# Side-chain changes in a minibinder against FdhD

The target is the formate dehydrogenase accessory sulfurtransferase FdhD from Bacillota.

Target sequence: MSCNQTSSCHEYPCLLYRNGRTEASSAMLSDEVEWDLWLNGRCVRHMTSSPHELDVLAVGYCLQQGLIEDGQAIRAFYETRGVSVAVVGVKQALASSRKAMTVTAERLCSYGTLLDELSAAHHVTHGVHEGALVQDGVVLAYAEDVSRYNVLDRLAGEIYLRNIDTSQAVLVFSGRVPQQVAEKASSLGVSCIASRAMATSAGIEAAERLGLTLVCALRSDSFRLFTHEERIIKSYDKDLCSL

Starting binder, 70 residues: MSREEREERLEEKLSRAAFRVEMRLRREKRREAAKRIKPGESFEVKKTPEFKRKFERLYNEAAREIRRRA

Co-folded model of the target and the binder:
């Protein structure tokens, strides 16, 4: 399977069982591919991922693993069965905002359907995880992959390749937040992750330690706030205040 | 919802549509380039006049639909 050449999903036949009846049907299923990631001439990982933009994932993986640094100039090259990453010089760092990040609860809830909105334009199957970096309602980056860890690596690659300042962004994420997800989110330079799913206890502990605001079960009208709640500006109930 | 809030929401949807169209076109360019790239070569997406014309067409289509629903 060639890198970056194939559709990310295919139609497959199935049987639909419903109310005691079975009928022939079909479903659109997400594709995945296996490929090798090389860094400076050495294979550093056998990857499994969605089949698109493998160069972005390769760069992001290397950044997230600490195999390269964001002050290094990096090139990605396609290989017969994968992608090679090489350090080719020094990259000039761009300044990021030093302002403390805040976001209102109302704004955060407005992101509850954001991933659905972004994926619907592609008619994406239910077989991928998604992530978006968003600031004041404007999407800065978006990634999707069959693996939730690859989503965060792809976002790291996008940040690097497009010189995105993430210091004022929220990471909106589809997947569960164990410790490793919290760590990868922190490495993106965000102060807040808002997941549609839940976290593990180790994920909460990691978010607290990392100074990361962790929001889970994000919906258009509700969410659960676990750590560093001061970044979320909450409205007071008007009826109670007027008493 | 106030008029100001409705206008802000519309502008956010239009910005997101522009993002989706650009993302689609960048993916198409990467896919096309991948067919021709030999081992050891690299690739960058360039915003050629053709890219910009296609972006404008696709964005205008999406924006019309968004405004129609507003």
């Amino acid at each position: 399977m060639s890198c970056n050449q194939t559709s990310s999903c295919h139609e497959y036949p199935c049987l639909l069982y419903r109310n005691g009846r079975t009928e022939a049907s079909s479903a659109m299923l997400s594709d995945e591919v296996e490929w090798d990631l090389w860094l400076n001439g050495r294979c550093v990982r056998h990857m499994t991922s969605s089949p698109h933009e493998l160069d972005v994932l390769a760069v992001g993986y290397c950044l997230q693993q600490g195999l390269i640094e964001d002050g290094q100039a990096i090139r990605a090259f396609y290989e017969t069965r994968g992608v090679s990453v090489a350090v080719v010089g020094v990259k000039q760092a761009l300044a990021s905002s030093r302002k403390a990040m805040t976001v209102t609860a109302e704004r955060l809830c407005s992101y509850g359907t954001l991933l659905d909105e972004l994926s619907a334009a592609h008619h994406v199957t239910h077989g991928v995880h998604e992530g978006a970096l968003v600031q004041d309602g404007v999407v800065l980056a978006y990634a999707e992959d069959v693996s939730r860890y690859n989503v965060l690596d792809r976002l790291a690659g996008e940040i690097y390749l497009r010189n995105i300042d993430t210091s004022q962004a929220v990471l909106v994420f589809s997947g569960r937040v164990p410790q490793q997800v919290a760590e990868k989110a922190s490495s993106l330079g965000v102060s807040c992750i808002a997941s549609r799913a839940m976290a593990t206890s180790a994920g909460i502990e990691a978010a607290e330690r990392l100074g990361l605001t962790l929001v889970c079960a994000l919906r258009s009208d509700s969410f659960r706030l676990f750590t560093h709640e001061e970044r979320i500006i909450k409205s007071y109930d008007k009826d109670l205040c007027s008493l | 919802m106030s008029r100001e809030e409705r206008e802000e929401r519309l502008e956010e949807k239009l910005s997101r549509a522009a993002f989706r169209v650009e993302m689609r076109l960048r993916r198409e360019k990467r896919r096309e380039a991948a067919k021709r790239i030999k081992p050891g070569e690299s690739f960058e997406v360039k915003k050629t006049p053709e890219f910009k014309r296609k972006f404008e067409r696709l964005y205008n289509e999406a924006a019309r639909e968004i405004r129609r629903r507003a």

The binder's first helix lies across a target surface that includes helical residues R107, L114, E117 and L118 and a strand running from V139 to E144. Farther along, it meets the target's acidic E53 and D55. A binder loop then pairs its backbone with the target strand at Y78.

All structures and binding outcomes here are computed predictions, not experimental measurements. Each trial changes the best design so far, called the incumbent, and is compared with it.

## Trial 1: F19G

Binder F19, in the first helix, rests against target V139, A141 and Y142. Would dropping F19G from the panel mean missing a better binder?

Result: No, predicted binding falls sharply, and no reliable bound arrangement emerges. Glycine removes the ring covering this strand and also tends to loosen helices, so either effect could be responsible.

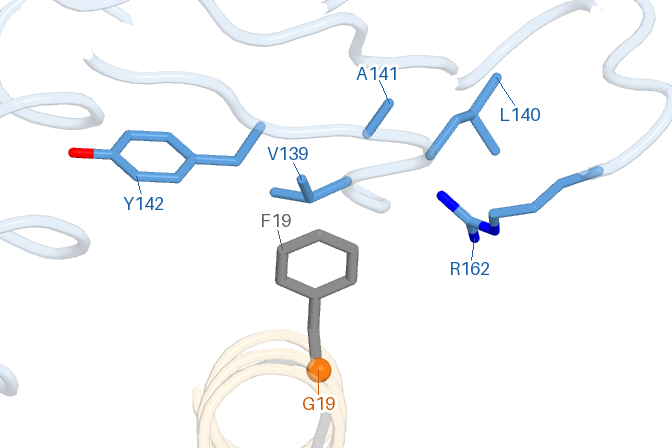
F19G, laid onto the earlier design's pose, with the old side chain in gray, the new residue in orange and target residues including V139, A141 and Y142 in blue. Dashes in these pictures mark polar contacts in a single prediction; some don't hold up in repeat predictions, and the text doesn't count them.

## Trial 2: R16M/F19Y

Binder R16 touches target L114, forms a salt bridge with E117 and hydrogen-bonds to the G137 backbone. Binder F19 covers the neighbouring strand. Is R16M/F19Y expected to keep, gain or lose binding?

Result: It is likely to lose a great deal, and the variant cannot be placed with confidence. Methionine gives up a charge and tyrosine may bury a hydroxyl, but their effects cannot be separated.

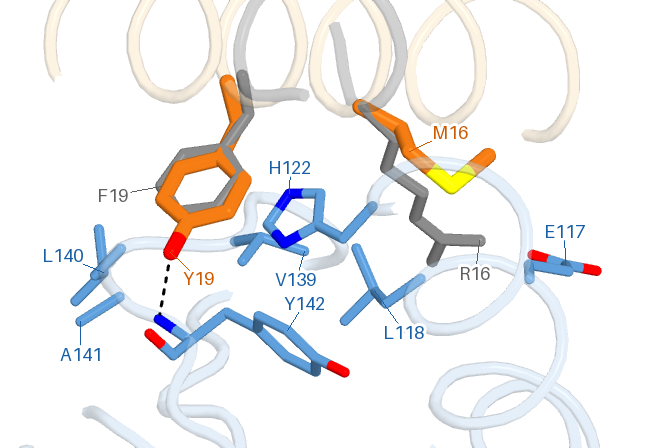
R16M/F19Y with target E117, L118, V139, A141 and Y142.

## Trial 3: M23V

Binder M23, a helical turn beyond F19, lies against target Y142. Does M23V make the association less stable?

Result: Yes, the modelled association is far less stable, and its geometry is uncertain. Valine may be too short to reach the ring, and its branching near the backbone suits helices poorly.

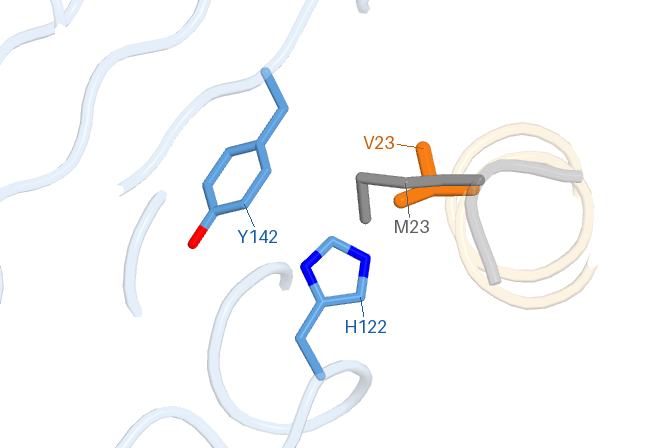
M23V with target H122 and Y142.

## Trial 4: R30K/G40K

Binder R30 touches target E53 and forms a salt bridge with D55. In the binder's loop, G40 shares a backbone hydrogen bond with target Y78. Would setting R30K/G40K aside cost us a better binder?

Result: No, predicted binding is much weaker, with no dependable model of the complex. Lysine may fail to reproduce arginine's contacts, or the loop may need glycine's flexibility. Neither change is tested alone.

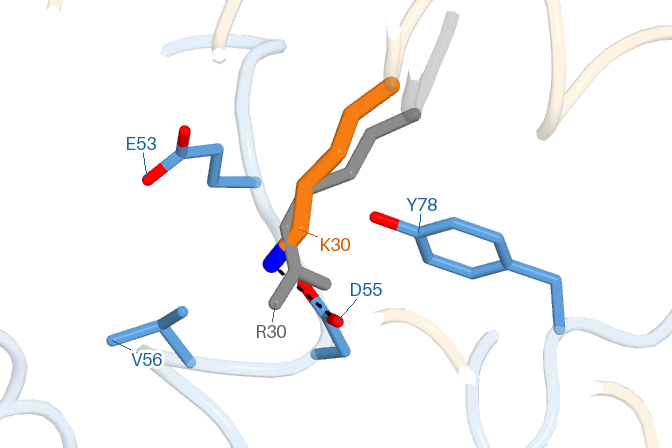
R30K with target E53, D55, V56 and Y78.

## Trial 5: R31H

Binder R31, in the first helix, only grazes target loop residues N4 and Q5. Should we expect R31H to keep, gain or lose binding?

Result: It is likely to keep about the same binding, and the starting design remains the incumbent. Histidine makes no lasting target contact, which suggests that this position contributes little.

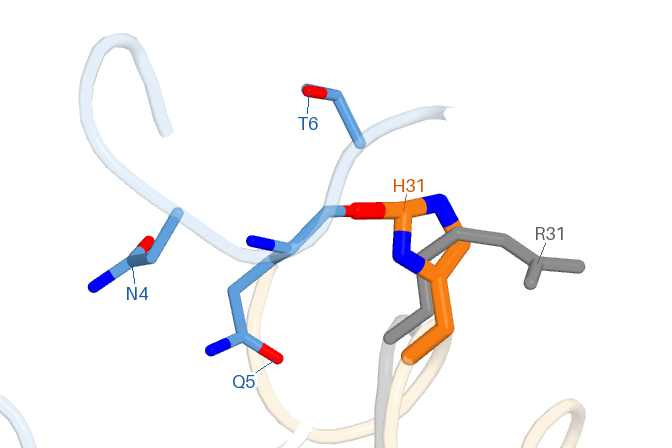
R31H with target N4, Q5 and T6.

## Trial 6: R16W

Binder R16 reaches both the target helix, at L114 and E117, and the backbone of target G137. Does R16W destabilize the association?

Result: No, the predicted association becomes more stable, and this variant becomes the incumbent. W16 nestles against target Y111, L114, E117 and V139 while retaining the hydrogen bond to G137. Covering this largely nonpolar patch probably outweighs the lost salt bridge.

Elsewhere, binder K13 forms a salt bridge with target E117, binder R20 bonds to that residue's backbone, and binder R9 meets target S110. Binder S42 loses contact with target F77.

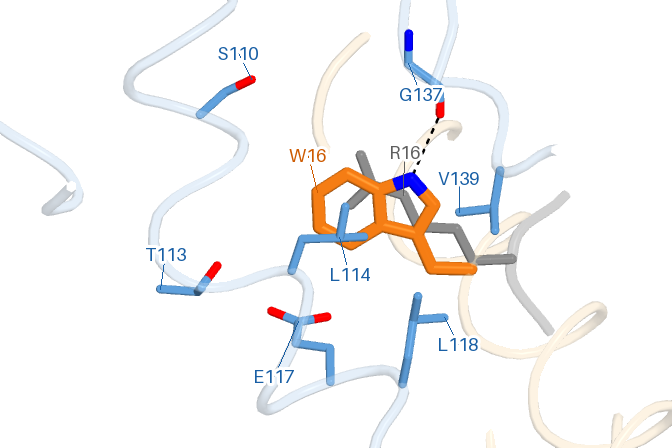
R16W with target L114, E117, G137 and V139.

## Trial 7: R20V

Binder R20 extends from the first helix to lie along target L118 and hydrogen-bond to the E117 backbone. Would leaving out R20V mean overlooking a better binder?

Result: No, computed binding declines. Valine touches target L118, A121 and H122, but its side chain cannot supply the hydrogen bond. Binder E8 and R9 also lose their contacts with target R107 and S110. The new packing apparently fails to repay these losses.

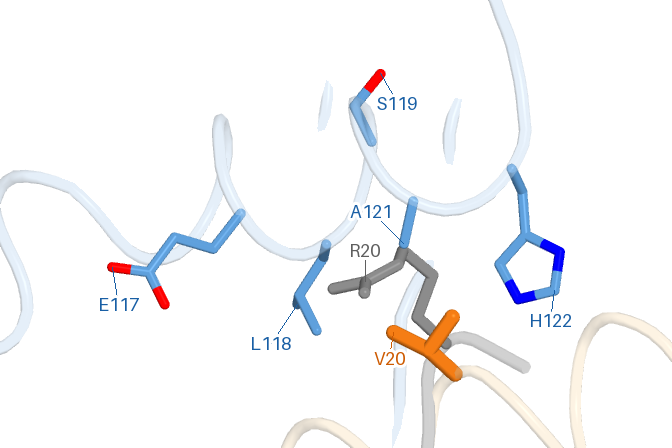
R20V with target E117, L118, A121 and H122.

## Trial 8: W16V

Binder W16 covers target Y111, L114, E117 and V139 and bonds to the G137 backbone. Is W16V likely to keep, gain or lose binding?

Result: It is predicted to lose heavily, and no convincing bound structure is found. In this design, valine probably offers too little surface to hold the patch.

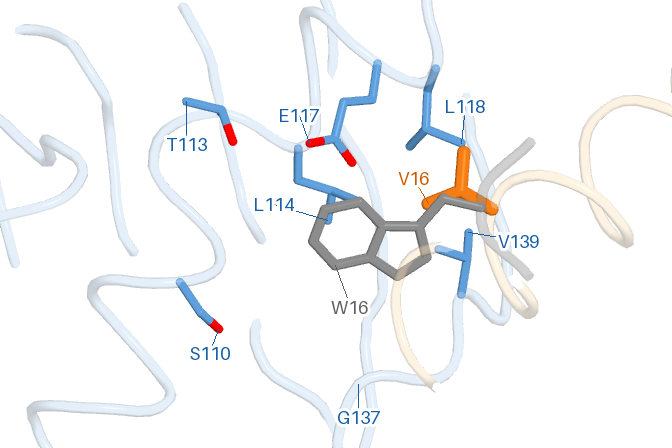
W16V with target L114, E117, G137 and V139.

## Trial 9: R27K

Binder R27, in the first helix, leans on target H52 and forms a salt bridge with E144. Does R27K make the complex less stable?

Result: Yes, it is predicted to be far less stable, and the binder's placement is unresolved. Positive charge alone seems insufficient. Arginine's reach and flat, hydrogen-bonding tip may be what this site needs.

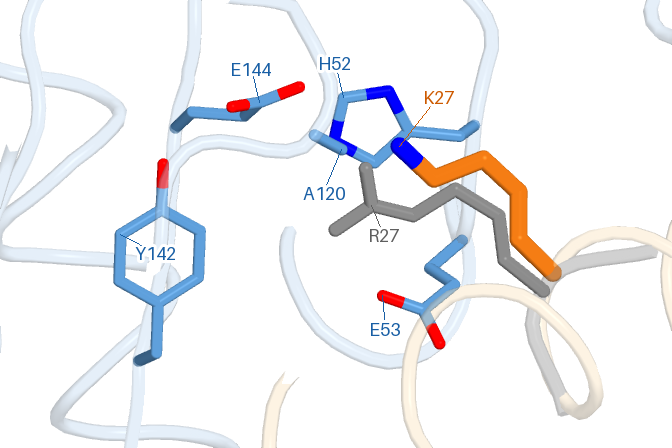
R27K, laid onto the earlier design's pose, with target H52, E53 and E144.

## Trial 10: M23Y/R24Q

Binder M23 contacts target Y142. Its helix neighbour R24 touches target A120 and hydrogen-bonds to the S119 backbone. Would dropping M23Y/R24Q mean missing a better binder?

Result: Yes, keep it. It is predicted to bind better, and both changes join W16 in the incumbent. Y23 still meets target Y142, while Q24 only brushes target T6. Aromatic packing is a plausible benefit, though neither change is isolated.

Binder R27 gains contact with target E53, and binder R26 gains a salt bridge with target E158 while approaching the like-charged R162. Binder E8 and R9 lose their contacts with target R107 and S110.

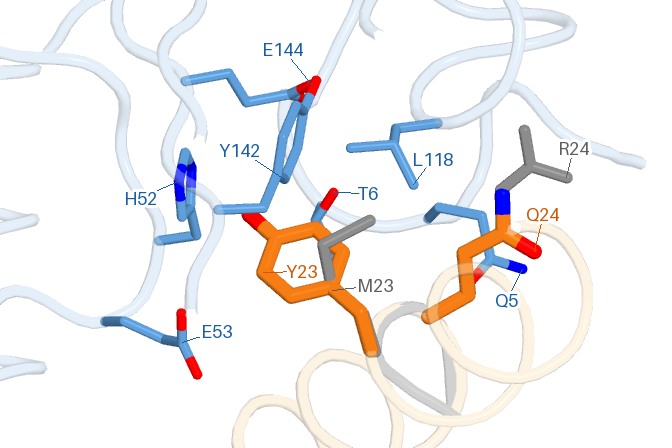
M23Y/R24Q with target T6, H52, E53, Y142 and E144.

## Trial 11: S42E

In the incumbent's loop, S42 hydrogen-bonds to target R75. Is S42E expected to keep, gain or lose binding?

Result: It is likely to keep about the same binding, so S42 stays. Glutamate forms a salt bridge with target R75 and touches F77. The cost of drawing charged groups out of water may offset their attraction.

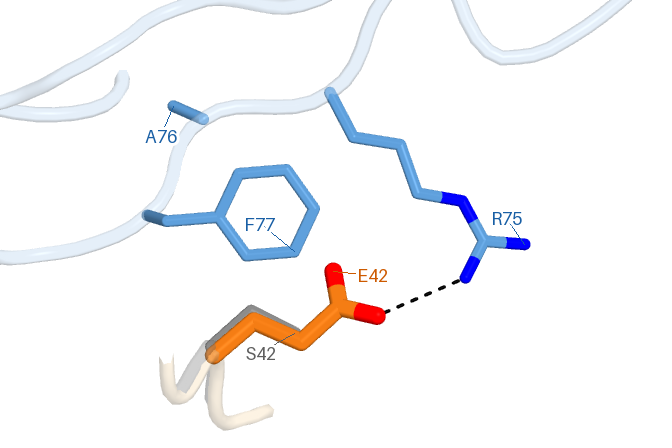
S42E with target R75, A76 and F77.

## Trial 12: R27F

Binder R27 now lies against target H52 and E53, with a hydrogen bond to H52 and a salt bridge to E144. Does R27F weaken the association?

Result: Yes, the modelled association is less stable. Phenylalanine touches target S7 and H52 but makes neither polar bond, and binder I37 loses its packing against target Y78. Together with R27K, this suggests that both arginine's charge and its shape matter.

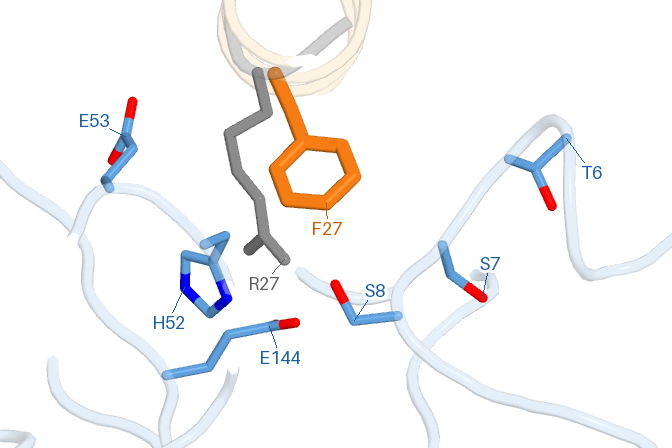
R27F with target S7, H52, E53 and E144.

## Trial 13: Y23L/I37L

Binder Y23 sits against target Y142, and binder loop residue I37 against target Y78. Would passing over Y23L/I37L cost us a better binder?

Result: No, predicted binding declines. L23 still reaches target Y142, but L37 hardly meets Y78. Binder R26 loses its salt bridge with target E158, and binder R27 its contact with target E53. New links from binder E8 and E12 to target R107 and S110 apparently do not compensate. This trial alone cannot assign the loss to either change.

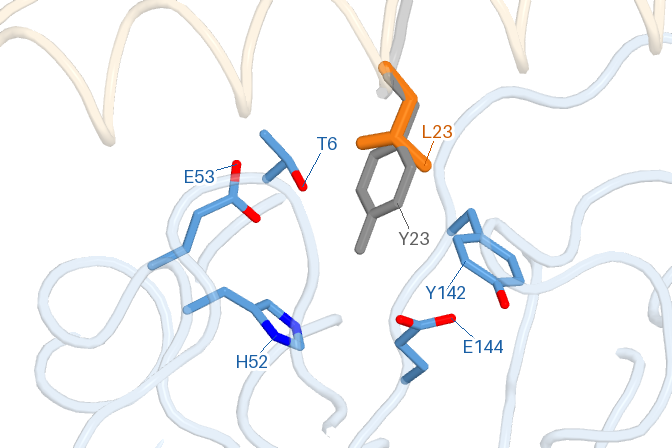
Y23L with target H52, E53, Y142 and E144.

## Trial 14: W16I

Binder W16 still spans target Y111, L114, E117 and V139 and bonds to the G137 backbone. Should W16I keep, gain or lose binding?

Result: It is predicted to keep about the same binding, and W16 stays. Isoleucine settles against target L114, E117 and L118 without the hydrogen bond. In this incumbent, sufficient nonpolar packing seems able to stand in for both the ring and its bond.

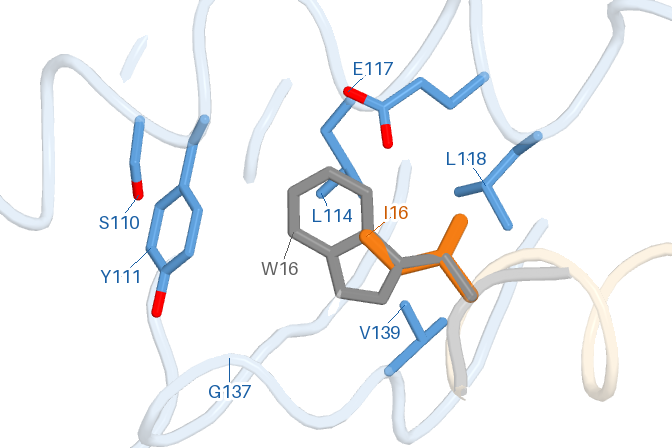
W16I with target Y111, L114, E117, L118 and V139.

## Trial 15: E12A/W16V

Binder E12 forms a salt bridge with target R107 and touches G137. A helical turn away, binder W16 covers the patch around target L114. Does E12A/W16V make the association less stable?

Result: Yes, computed stability falls. A12 loses the salt bridge and only skims target G137. V16 touches target L114 and L118, and binder F19 also gains contact with L118. Valine is smaller than isoleucine and may cover too little, as trial 8 suggests. The share due to E12A is unknown.

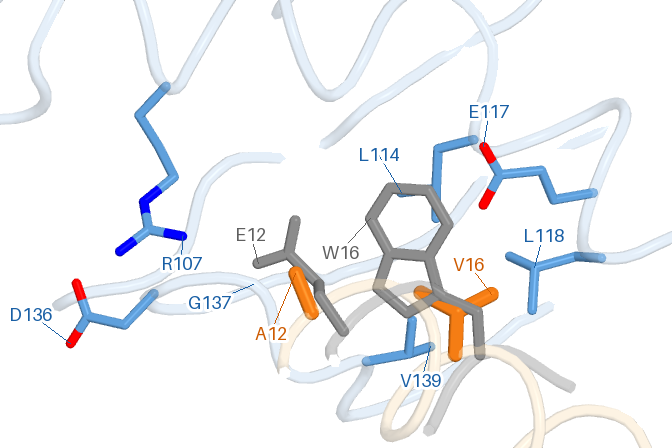
E12A/W16V with target R107, L114, L118 and G137.

## Trial 16: I37L

Binder I37 rests on target Y78 from the loop. Would dropping I37L from the panel mean missing a better binder?

Result: No, it is predicted to bind about the same, so I37 stays. Leucine maintains the Y78 contact, and binder R31 picks up target T6. The decline in trial 13 therefore probably comes from Y23L or from the combination, which supports an aromatic side chain at position 23.

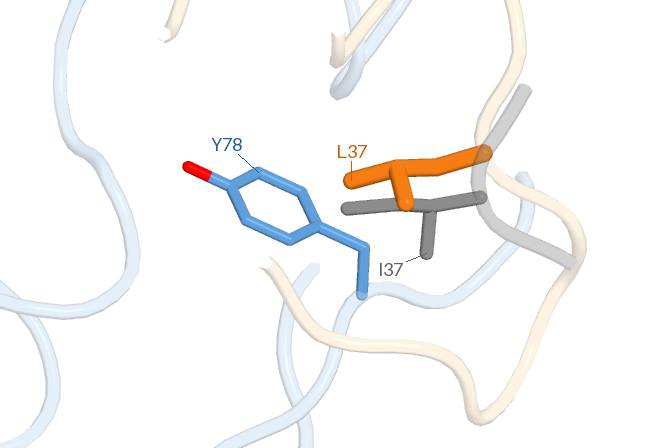
I37L with target Y78.

## Trial 17: R30H

Binder R30 now lies against target E53, forms salt bridges with E53 and D55, and hydrogen-bonds to Y78. Is R30H expected to keep, gain or lose binding?

Result: It is likely to gain binding, and the change is carried forward. H30 fits against target E53 and Y78 and hydrogen-bonds to D55 and Y78. Its compact ring adds packing while preserving polar bonds, which may be worth more than the salt bridges it gives up.

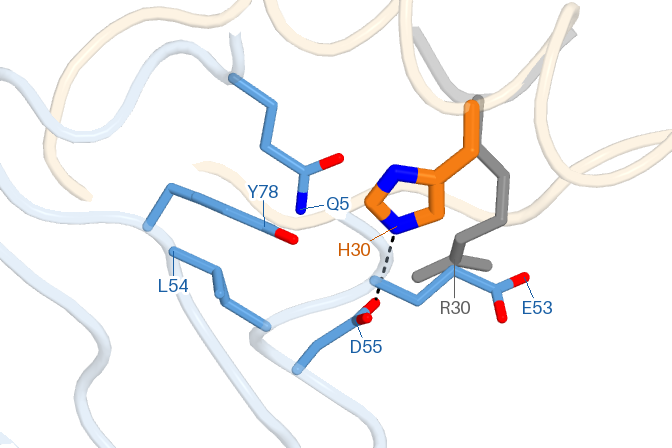
R30H with target E53, D55 and Y78.

## The final design

The best design overall carries R16W/M23Y/R24Q/R30H. Its predicted binding is far better than that of the starting design, and its interface is modelled with confidence.

Final sequence: MSREEREERLEEKLSWAAFRVEYQLRREKHREAAKRIKPGESFEVKKTPEFKRKFERLYNEAAREIRRRA

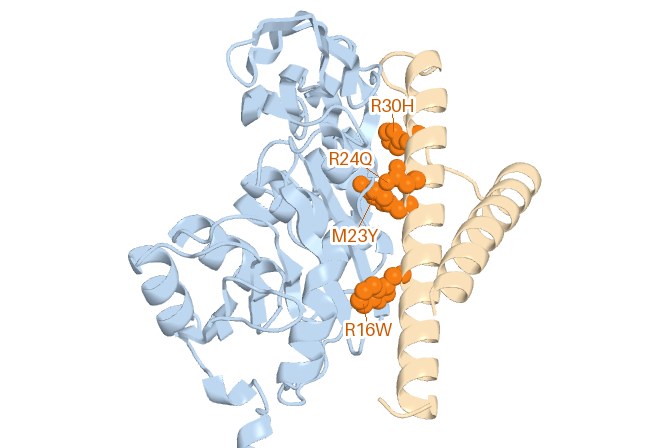
The whole final complex, with the target in pale blue, the binder in pale orange and the side chains that differ from the start as orange spheres.

## What this target wants from a binder

The predictions favor a nonpolar stripe along the binder's first helix. Position 16 needs enough bulk to cover the patch around target L114: tryptophan serves, and isoleucine matches it in the one design tested. Binder F19 and Y23 continue the stripe over target V139, A141 and Y142, although the evidence for Y23 comes from paired changes.

Around the stripe, the predictions favor specific polar contacts. Arginine at binder position 20 reaches the target E117 backbone, arginine at 27 engages target H52 and E144, and histidine at 30 links target D55 and Y78. In the binder's loop, isoleucine or leucine at 37 covers target Y78, while binder G40 and E41 pair with its backbone. R31H and S42E make little predicted difference.

The single changes to avoid are glycine at 19, valine at 16, 20 or 23, and lysine or phenylalanine at 27. R16M/F19Y, R30K/G40K, Y23L/I37L and E12A/W16V are disfavored as pairs. Neither conserving a charge nor adding a salt bridge guarantees a good prediction, so judge each side chain by how its shape fits the site as well.